# Editing a nanobody against a zinc-binding dehydrogenase

The target is a zinc-binding dehydrogenase from Pseudomonadota.

Target sequence: MRTSADAVSRNTSKRIFATILTKGLTAWMAINAMAKPGEGDHALVQGASGGVGNLLARWLRARGITVIGTGSQRKLADLEQAVDHAFAYETVALDEHIRTLAPNGVDIVYELVGATTFATTLGVIRDGGTIAVIGAASGGAAIDETGLSRRGIRLVRGSTGQHVTKDNLQAAADEVFDAWRNGVFGTVSARKYPLPEAQLAHADILERRGDGPTVLVP

Starting nanobody, numbered sequentially along the chain: QVQLVESGGGLVQAGGSLRLSCAASGRTDGVLEYGWFRQAPGKERDIVAAISMLSGRTYYADSVKGRFTISRDNAKNTVYLQMNSLKPEDTAVYYCNALYLVSRGARTRYSWGQGTQVTVSS

A model of the two together, with the target as the first chain:
Amino acid sequence: MRTSADAVSRNTSKRIFATILTKGLTAWMAINAMAKPGEGDHALVQGASGGVGNLLARWLRARGITVIGTGSQRKLADLEQAVDHAFAYETVALDEHIRTLAPNGVDIVYELVGATTFATTLGVIRDGGTIAVIGAASGGAAIDETGLSRRGIRLVRGSTGQHVTKDNLQAAADEVFDAWRNGVFGTVSARKYPLPEAQLAHADILERRGDGPTVLVP
Amino acid sequence: QVQLVESGGGLVQAGGSLRLSCAASGRTDGVLEYGWFRQAPGKERDIVAAISMLSGRTYYADSVKGRFTISRDNAKNTVYLQMNSLKPEDTAVYYCNALYLVSRGARTRYSWGQGTQVTVSS
Repeated sequence: MRTSADAVSRNTSKRIFATILTKGLTAWMAINAMAKPGEGDHALVQGASGGVGNLLARWLRARGITVIGTGSQRKLADLEQAVDHAFAYETVALDEHIRTLAPNGVDIVYELVGATTFATTLGVIRDGGTIAVIGAASGGAAIDETGLSRRGIRLVRGSTGQHVTKDNLQAAADEVFDAWRNGVFGTVSARKYPLPEAQLAHADILERRGDGPTVLVP
Repeated sequence: QVQLVESGGGLVQAGGSLRLSCAASGRTDGVLEYGWFRQAPGKERDIVAAISMLSGRTYYADSVKGRFTISRDNAKNTVYLQMNSLKPEDTAVYYCNALYLVSRGARTRYSWGQGTQVTVSS
């Protein structure tokens, strides 16, 4: 017979995982469908202090990728937990400092911010690298695709609905769950609040697939 | 491990000038960038000026261009903000910061001073 404390703990864990799953599927899409990093790569995550960017940065690090991340100055403590090299957006010579860490440029940029960060992205992406456009928290960037093509830079766009299909949804969700269970996402108390594994993941995934309007479930 | 101490703030009449100093100590050879920020009452902390230690490239907020100058004395490990033609809207606490490498290429960090008050009266 379960106690009241056990029931509360299970319900809390379900809510924590449900909150992460949508963002985790977006991070999965970024890494596996849009721009898969290679061993030894440097990746820049524009917008890594919270939300999708934080999960993405932590997951890249767990895969052995060197991660440079940007975020607001006031979120630097969270950013520093998620990346190897943290920079505030307020850093004005950011392109120069990133080039100190990656002299030939970074191999991949995961762009979640858009308009306010894209000039830096262009300055630090290596020729032949990949830019994955996942979000536009500061508005859409004006992108000179011809200029990118001349540098051999691949520009990949898309939403979760385009890259997470019925054929791969369960595998993607299982990977998000495994990452969460193994503490990859850090600040989520996965080890403190373990979830009933398959049942929650199946239900939440089927109901929340895609980037369409989000319906909150209390 | 970079410590920063600001000085040179005070009360000045509109149209006047002040020079702020930021004395850096500790492992300053790893500093990549120094900056000046300010926080007016009820407002968030905003960038004012910055200087790259790699290239000497400078930045100025639009509100201070032509009036403020950031500079550095490497021998003294000191960064300056020369503020001319001061206006009442320049009233704020001014903070120095430094972006630096903790060890060779391992991690980056930001360090902040305690701040110095600048008050510009009409």

Every structure and outcome here comes from computer prediction, and none has been measured.

1. How is binding predicted to respond to Leu101→Phe + Gly105→Asn? Result: little change from the starting design, our first incumbent. In the binder's CDR3, Leu101 only grazes the target's own Leu101, while the larger Phe packs against both that residue and Thr100. Gly105 brushes target His85, but Asn finds no steady partner. The added packing brings no net gain, and the incumbent stays.

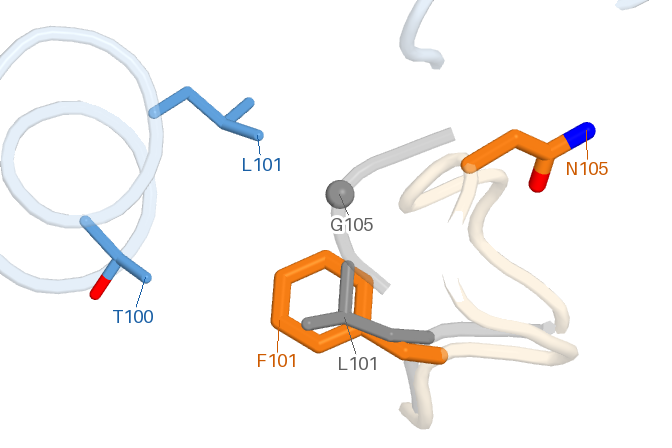
Leu101→Phe + Gly105→Asn near target Thr100 and Leu101, with old side chains in gray, new ones in orange and target residues in blue. Each close-up shows one of several predicted models, with close polar atoms joined by dashes; only those that persist from model to model count as bonds in the text.

2. Assume Leu32→Tyr + Tyr110→Ile are introduced: is binding predicted to drop? Result: yes, sharply, and the pair is rejected. In the incumbent, CDR1's Leu32 rests on target His97. CDR3's Tyr110 packs against target Leu76, Phe87 and Ala88 and hydrogen-bonds to Thr91 and the Ala88 backbone. The candidate cannot be placed reliably on the target. Ile lacks Tyr's ring and hydroxyl, and Tyr may be too bulky at 32, so either edit could be responsible.

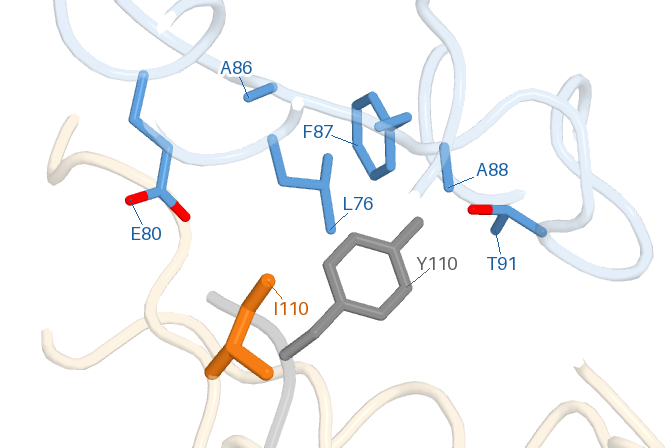
Tyr110→Ile with target Leu76, Phe87, Ala88 and Thr91.

3. Should Ala106→Arg be avoided? Result: not necessarily, as it is predicted to be neutral here. This CDR3 position hydrogen-bonds to target His85 through its backbone, which Arg does just as Ala did. Elsewhere, binder Glu33 picks up packing on target Val92, and binder Glu44 on target Arg74. The new side chain itself finds no partner, and the incumbent stands.

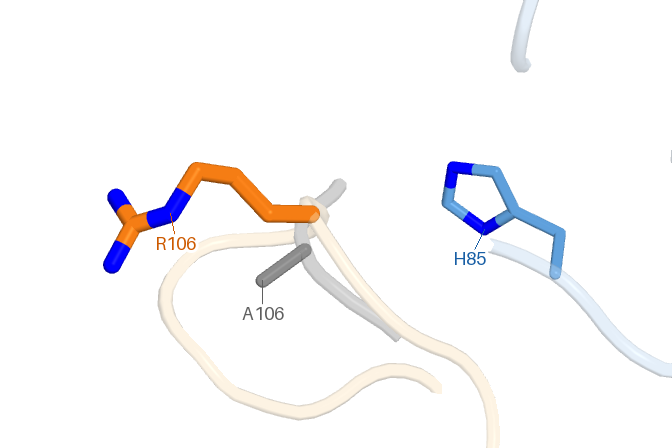
Ala106→Arg beside target His85.

4. What is the expected effect of Leu99→Val + Arg109→His? Result: essentially unchanged binding, so neither CDR3 edit is kept. Leu99 spans target Phe87 and His97, whereas the shorter Val reaches only Phe87. Position 109 just skims target Glu80 with either side chain. Binder Leu32 gains packing on Phe87, and binder Thr108 gains contacts with target Asp84 and His85, which may offset the loss.

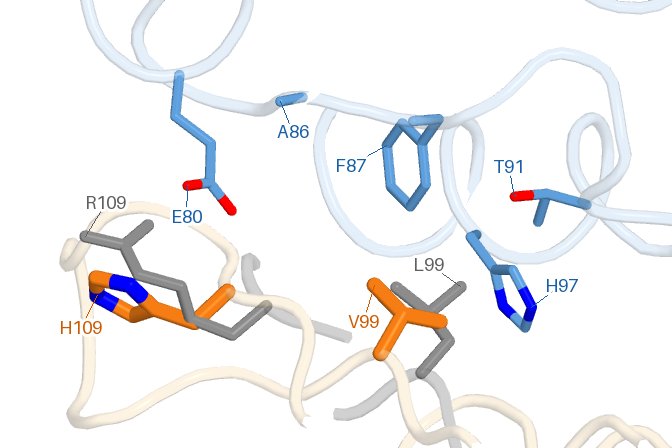
Leu99→Val + Arg109→His with target Glu80, Phe87 and His97.

5. Suppose Leu54→Lys is made: does predicted binding fall? Result: no, it rises, and this candidate becomes the incumbent. In CDR2, Leu54 packs on Glu96 and His97 of a target helix, while Lys only brushes Glu96 and Thr100. Binder Thr108 also shifts its packing from target Phe87 to His85. These contacts do not explain the gain. A positive charge plausibly suits the helix's acidic Asp95 and Glu96, although Lys forms no salt bridge.

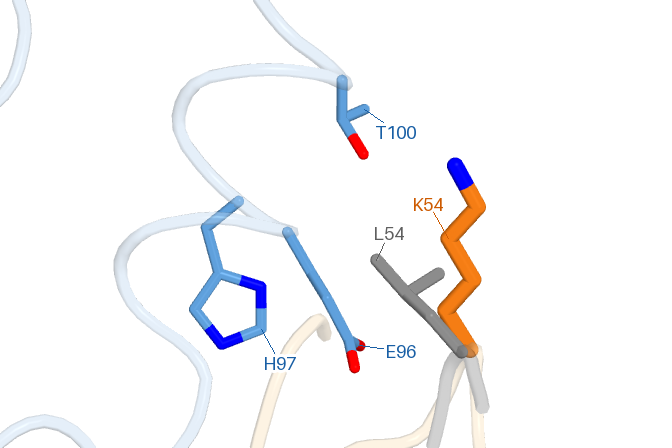
Leu54→Lys with target Glu96, His97 and Thr100.

6. Is Lys54→Ala + Ala106→Ile a pair to avoid? Result: yes, predicted binding drops, and the incumbent stays. Ala54 keeps a faint touch on target Glu96 but no longer reaches Thr100, and Ile106 preserves the backbone hydrogen bond to target His85. Losing the charge at 54 would fit the previous candidate's outcome, but a cost from the branched Ile cannot be excluded.

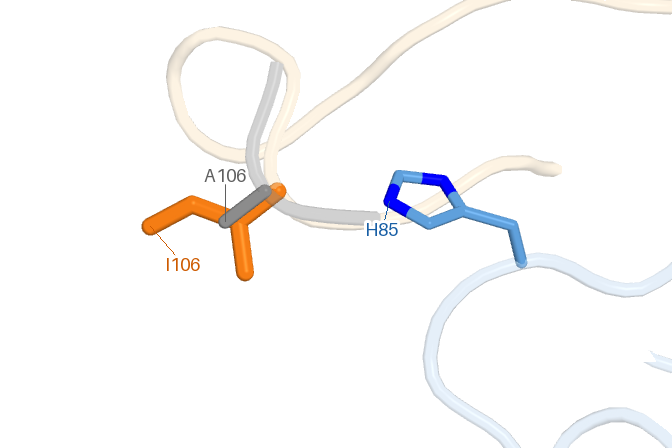
Ala106→Ile beside target His85.

7. What does Leu32→Phe do to modelled binding? Result: it impairs it, and the edit is discarded. Phe keeps Leu's packing on target His97 and extends to Thr100, while binder Leu99 loses its contact with His97. The ring may crowd a spot better suited to a smaller aliphatic side chain. That reading also fits the earlier Tyr32 candidate, though it carried a second edit.

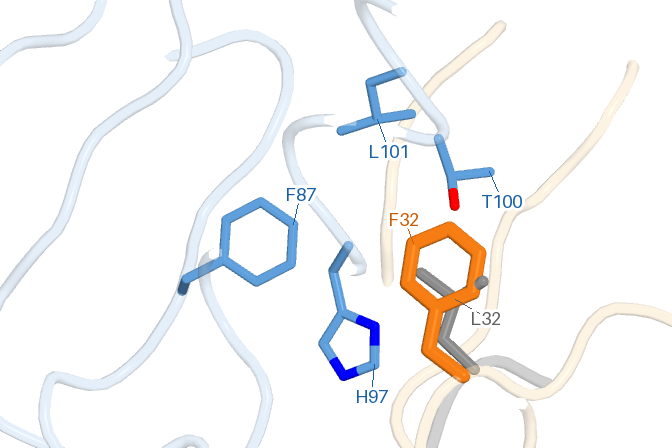
Leu32→Phe with target Phe87, His97, Thr100 and Leu101.

8. With Ser55→Val in place, is binding expected to weaken? Result: no, it stays about level, and the incumbent holds. CDR2's Ser55 hydrogen-bonds to target Glu96. Val has no hydroxyl but bonds to Glu96 through its backbone, as binder Lys54 now does too. Meanwhile, binder Arg57 loses its salt bridge to Glu96 and its hydrogen bond to the target's Val92 backbone. The gains and losses seem to cancel.

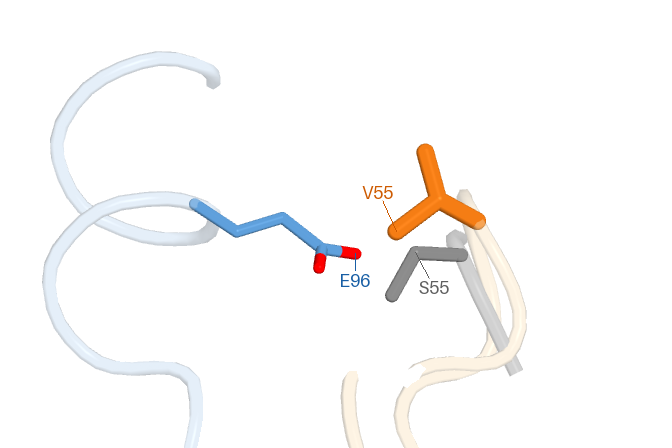
Ser55→Val beside target Glu96.

9. Should a designer steer clear of Arg107→Tyr + Tyr110→Leu? Result: yes, predicted binding falls steeply, and the incumbent stays. CDR3's Arg107 hydrogen-bonds to the backbone of target Glu80 and Val83, despite lying near the like-charged target Arg61. Tyr110 packs on target Leu76 and Phe87 and bonds to Ala88 and Thr91. With both replaced, no trustworthy binding pose emerges. This echoes the other candidate with an aliphatic residue at 110, but neither isolates that change.

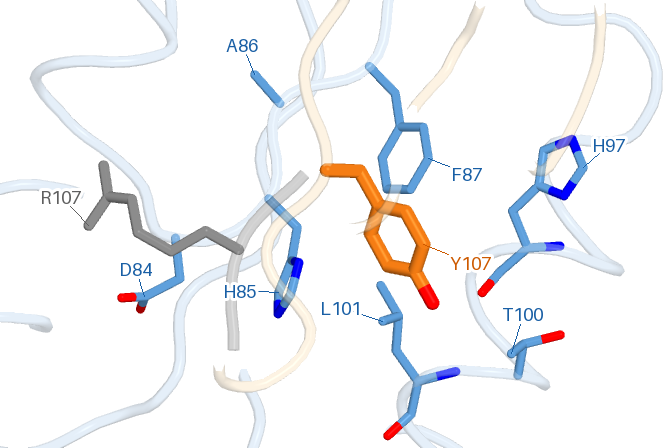
Arg107→Tyr, with the candidate laid onto the earlier design's pose, shown with target Asp84, His85, Ala86 and Phe87.

10. How does Tyr59→Leu fare in the prediction? Result: binding is about the same, so Tyr remains. This CDR2 residue packs on Val92 in a target loop, and Leu takes over that contact. A small hydrophobic partner like Val92 apparently does not need an aromatic ring against it.

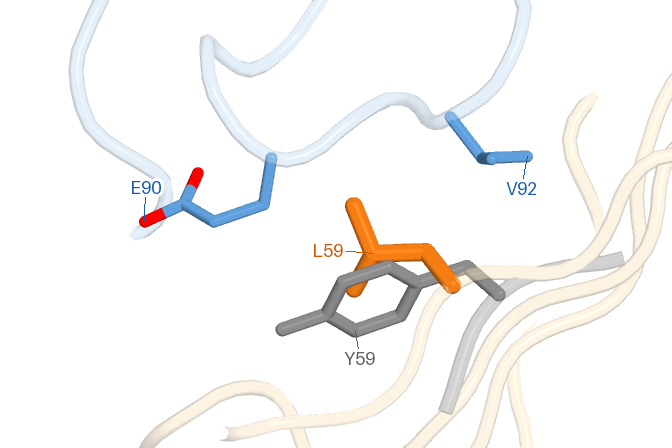
Tyr59→Leu with target Glu90 and Val92.

11. Assume Tyr110→His is introduced: is binding predicted to suffer? Result: no, it holds roughly steady, and the incumbent is retained. His keeps the packing on target Leu76 but gives up Phe87, Ala88 and Thr91, hydrogen-bonding to Glu80 through both side chain and backbone instead. Binder Leu99 also loses target His97. A flat ring that can hydrogen-bond may be what this position needs, since Ile and Leu offer neither feature.

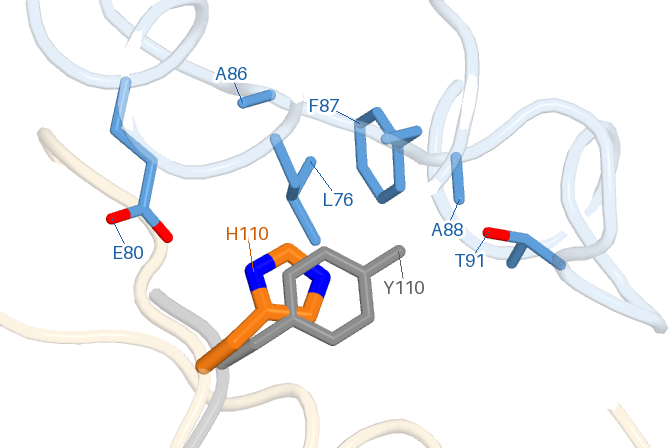
Tyr110→His with target Leu76, Glu80, Phe87, Ala88 and Thr91.

12. Is there reason to avoid Tyr59→Phe? Result: not particularly, since the predicted effect is neutral. Phe packs on target Val92 as Tyr does, so the hydroxyl seems dispensable. Taken with Leu59, this suggests that hydrophobic contact is the position's main job. The incumbent keeps Tyr.

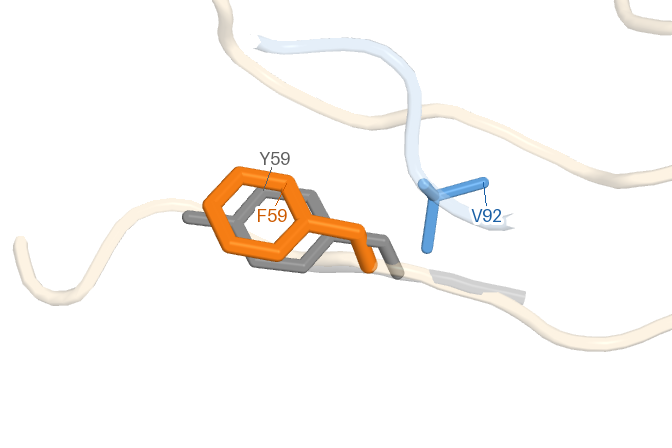
Tyr59→Phe beside target Val92.

13. What outcome is computed for Met53→Val + Leu99→Ile? Result: improved binding, and a new incumbent. CDR2 position 53 has no lasting target contact before or after. Ile99 keeps Leu's packing on target Phe87 but lets go of His97. Around it, binder Leu32, Leu101 and Arg107 gain packing on target Phe87, Leu101 and Asp84, respectively. Binder Ala106 loses its bond to target His85, and Tyr110 loses its Phe87 packing and Ala88 bond. The loops may settle into a better overall fit, but neither edit can be credited alone.

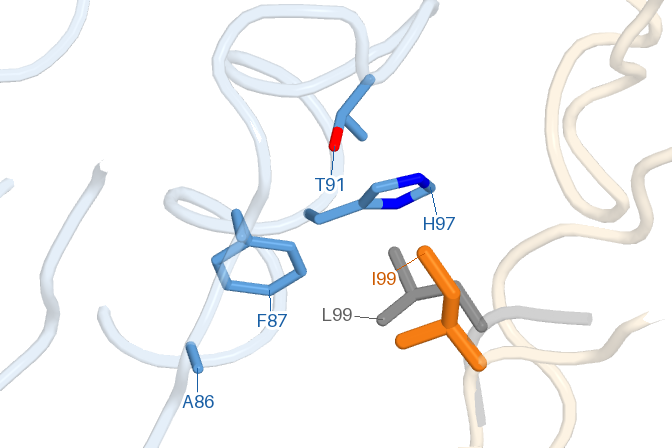
Leu99→Ile with target Ala86, Phe87, Thr91 and His97.

14. If Arg57→Lys is made, does modelled binding decline? Result: no, it stays about level, and Arg is kept. In CDR2, Arg57 hydrogen-bonds to the target's Val92 backbone, packs on Ala93 and forms a salt bridge with Asp95. Lys only grazes these residues. The contacts would suggest a loss, so perhaps retaining a positive charge near the acidic patch is enough.

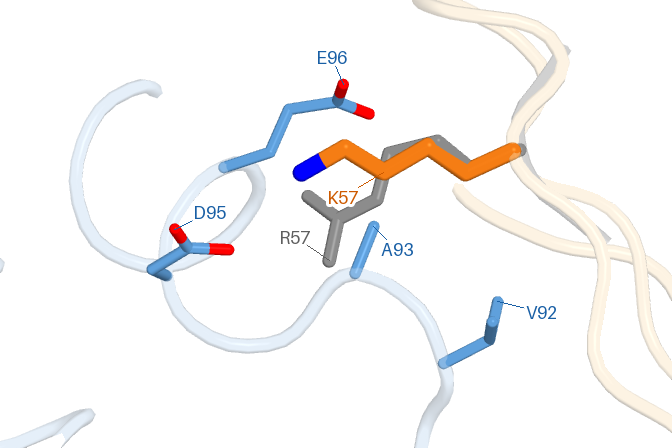
Arg57→Lys with target Val92, Ala93, Asp95 and Glu96.

15. Should Ser52→His be avoided? Result: yes, binding is predicted to be far weaker, and the incumbent stays. CDR2's Ser52 hydrogen-bonds to target Glu96. His keeps that bond and adds packing on Ala93, Glu96 and His97. However, binder Arg57 loses its bond to target Val92, binder Leu32 leaves target Phe87, and binder Tyr110 picks up target Glu80. The ring probably wedges into a space sized for Ser and displaces its neighbours, so extra contact need not mean a better fit.

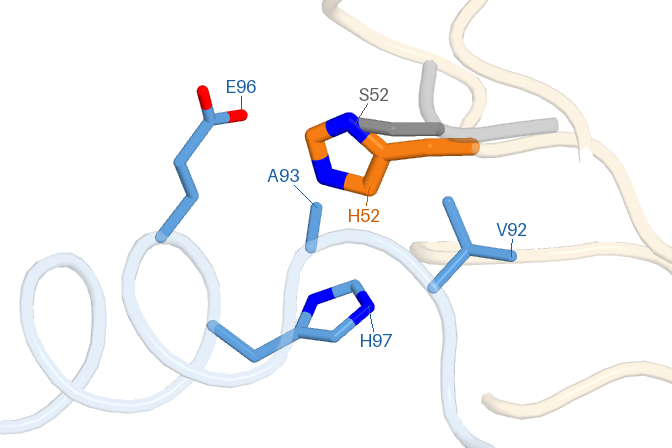
Ser52→His with target Val92, Ala93, Glu96 and His97.

16. How is Ala106→Arg predicted to affect the present incumbent? Result: binding improves, and the edit is kept. Ala106 now only skims target His85, and Arg restores the backbone hydrogen bond. Binder Tyr110 regains its bond to the target's Ala88 backbone, and binder Ser55 adds a backbone bond to target Glu96. Binder Leu101 loses its packing, and binder Arg107 its bond to target Val83. The same edit may have been neutral in candidate 3 because the His85 bond was then intact, leaving nothing to repair.

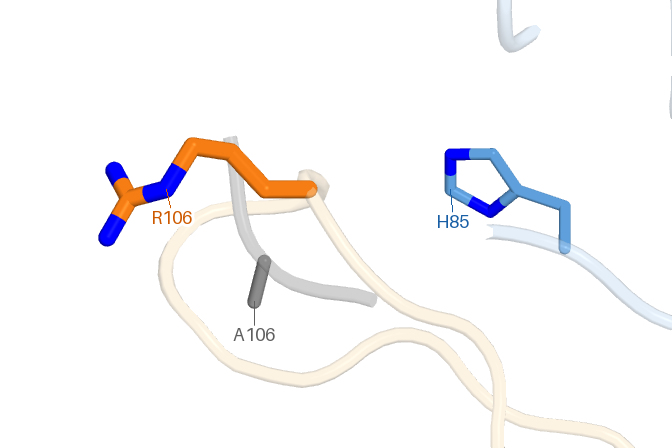
Ala106→Arg beside target His85.

The best design overall carries Met53→Val + Leu54→Lys + Leu99→Ile + Ala106→Arg. It is predicted to bind far better than the starting nanobody, and its interface is modelled with confidence.

Final sequence: QVQLVESGGGLVQAGGSLRLSCAASGRTDGVLEYGWFRQAPGKERDIVAAISVKSGRTYYADSVKGRFTISRDNAKNTVYLQMNSLKPEDTAVYYCNAIYLVSRGRRTRYSWGQGTQVTVSS

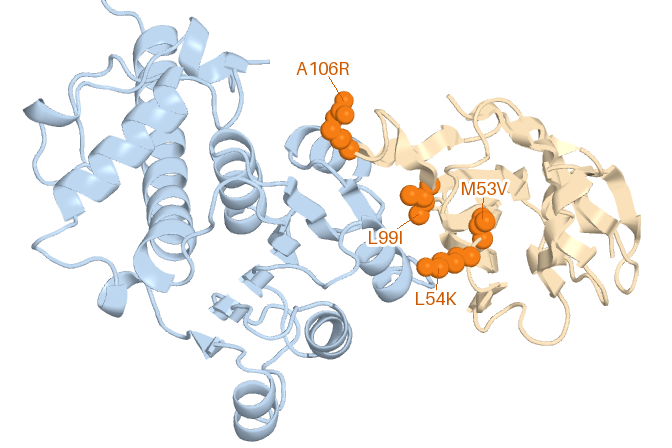
The whole final complex, with the target in pale blue, the binder in pale orange and the side chains that differ from the start as orange spheres.

So what does this target want? Along its loop and helix from Thr91 to His97, the predictions favor small polar side chains backed by positive charge. Binder Ser52 and Ser55 hydrogen-bond to target Glu96, with Ser52 looking the more sensitive to replacement. Lys is favored at 54, and either Arg or Lys serves at 57. Binder Glu33, never edited, bonds to target His97 and the backbone of Val92 and Ala93. Against Val92, position 59 accepts Tyr, Phe or Leu.

Around target Phe87, the predictions favor aliphatic packing from binder Leu32 and Ile99. Along the target's strand from His85 to Ala88 and its neighbouring residues, they favor CDR3 hydrogen bonds that involve backbone atoms, made by Arg106, Arg107, Thr108 and Tyr110. Position 110 also packs on target Leu76 and appears to suit a polar ring, either Tyr or His.

The predictions argue against His at 52 and an aromatic ring at 32. They also warn against Ile or Leu at 110, Tyr at 107, Ala at 54 and Ile at 106, though each of those appears only alongside another edit.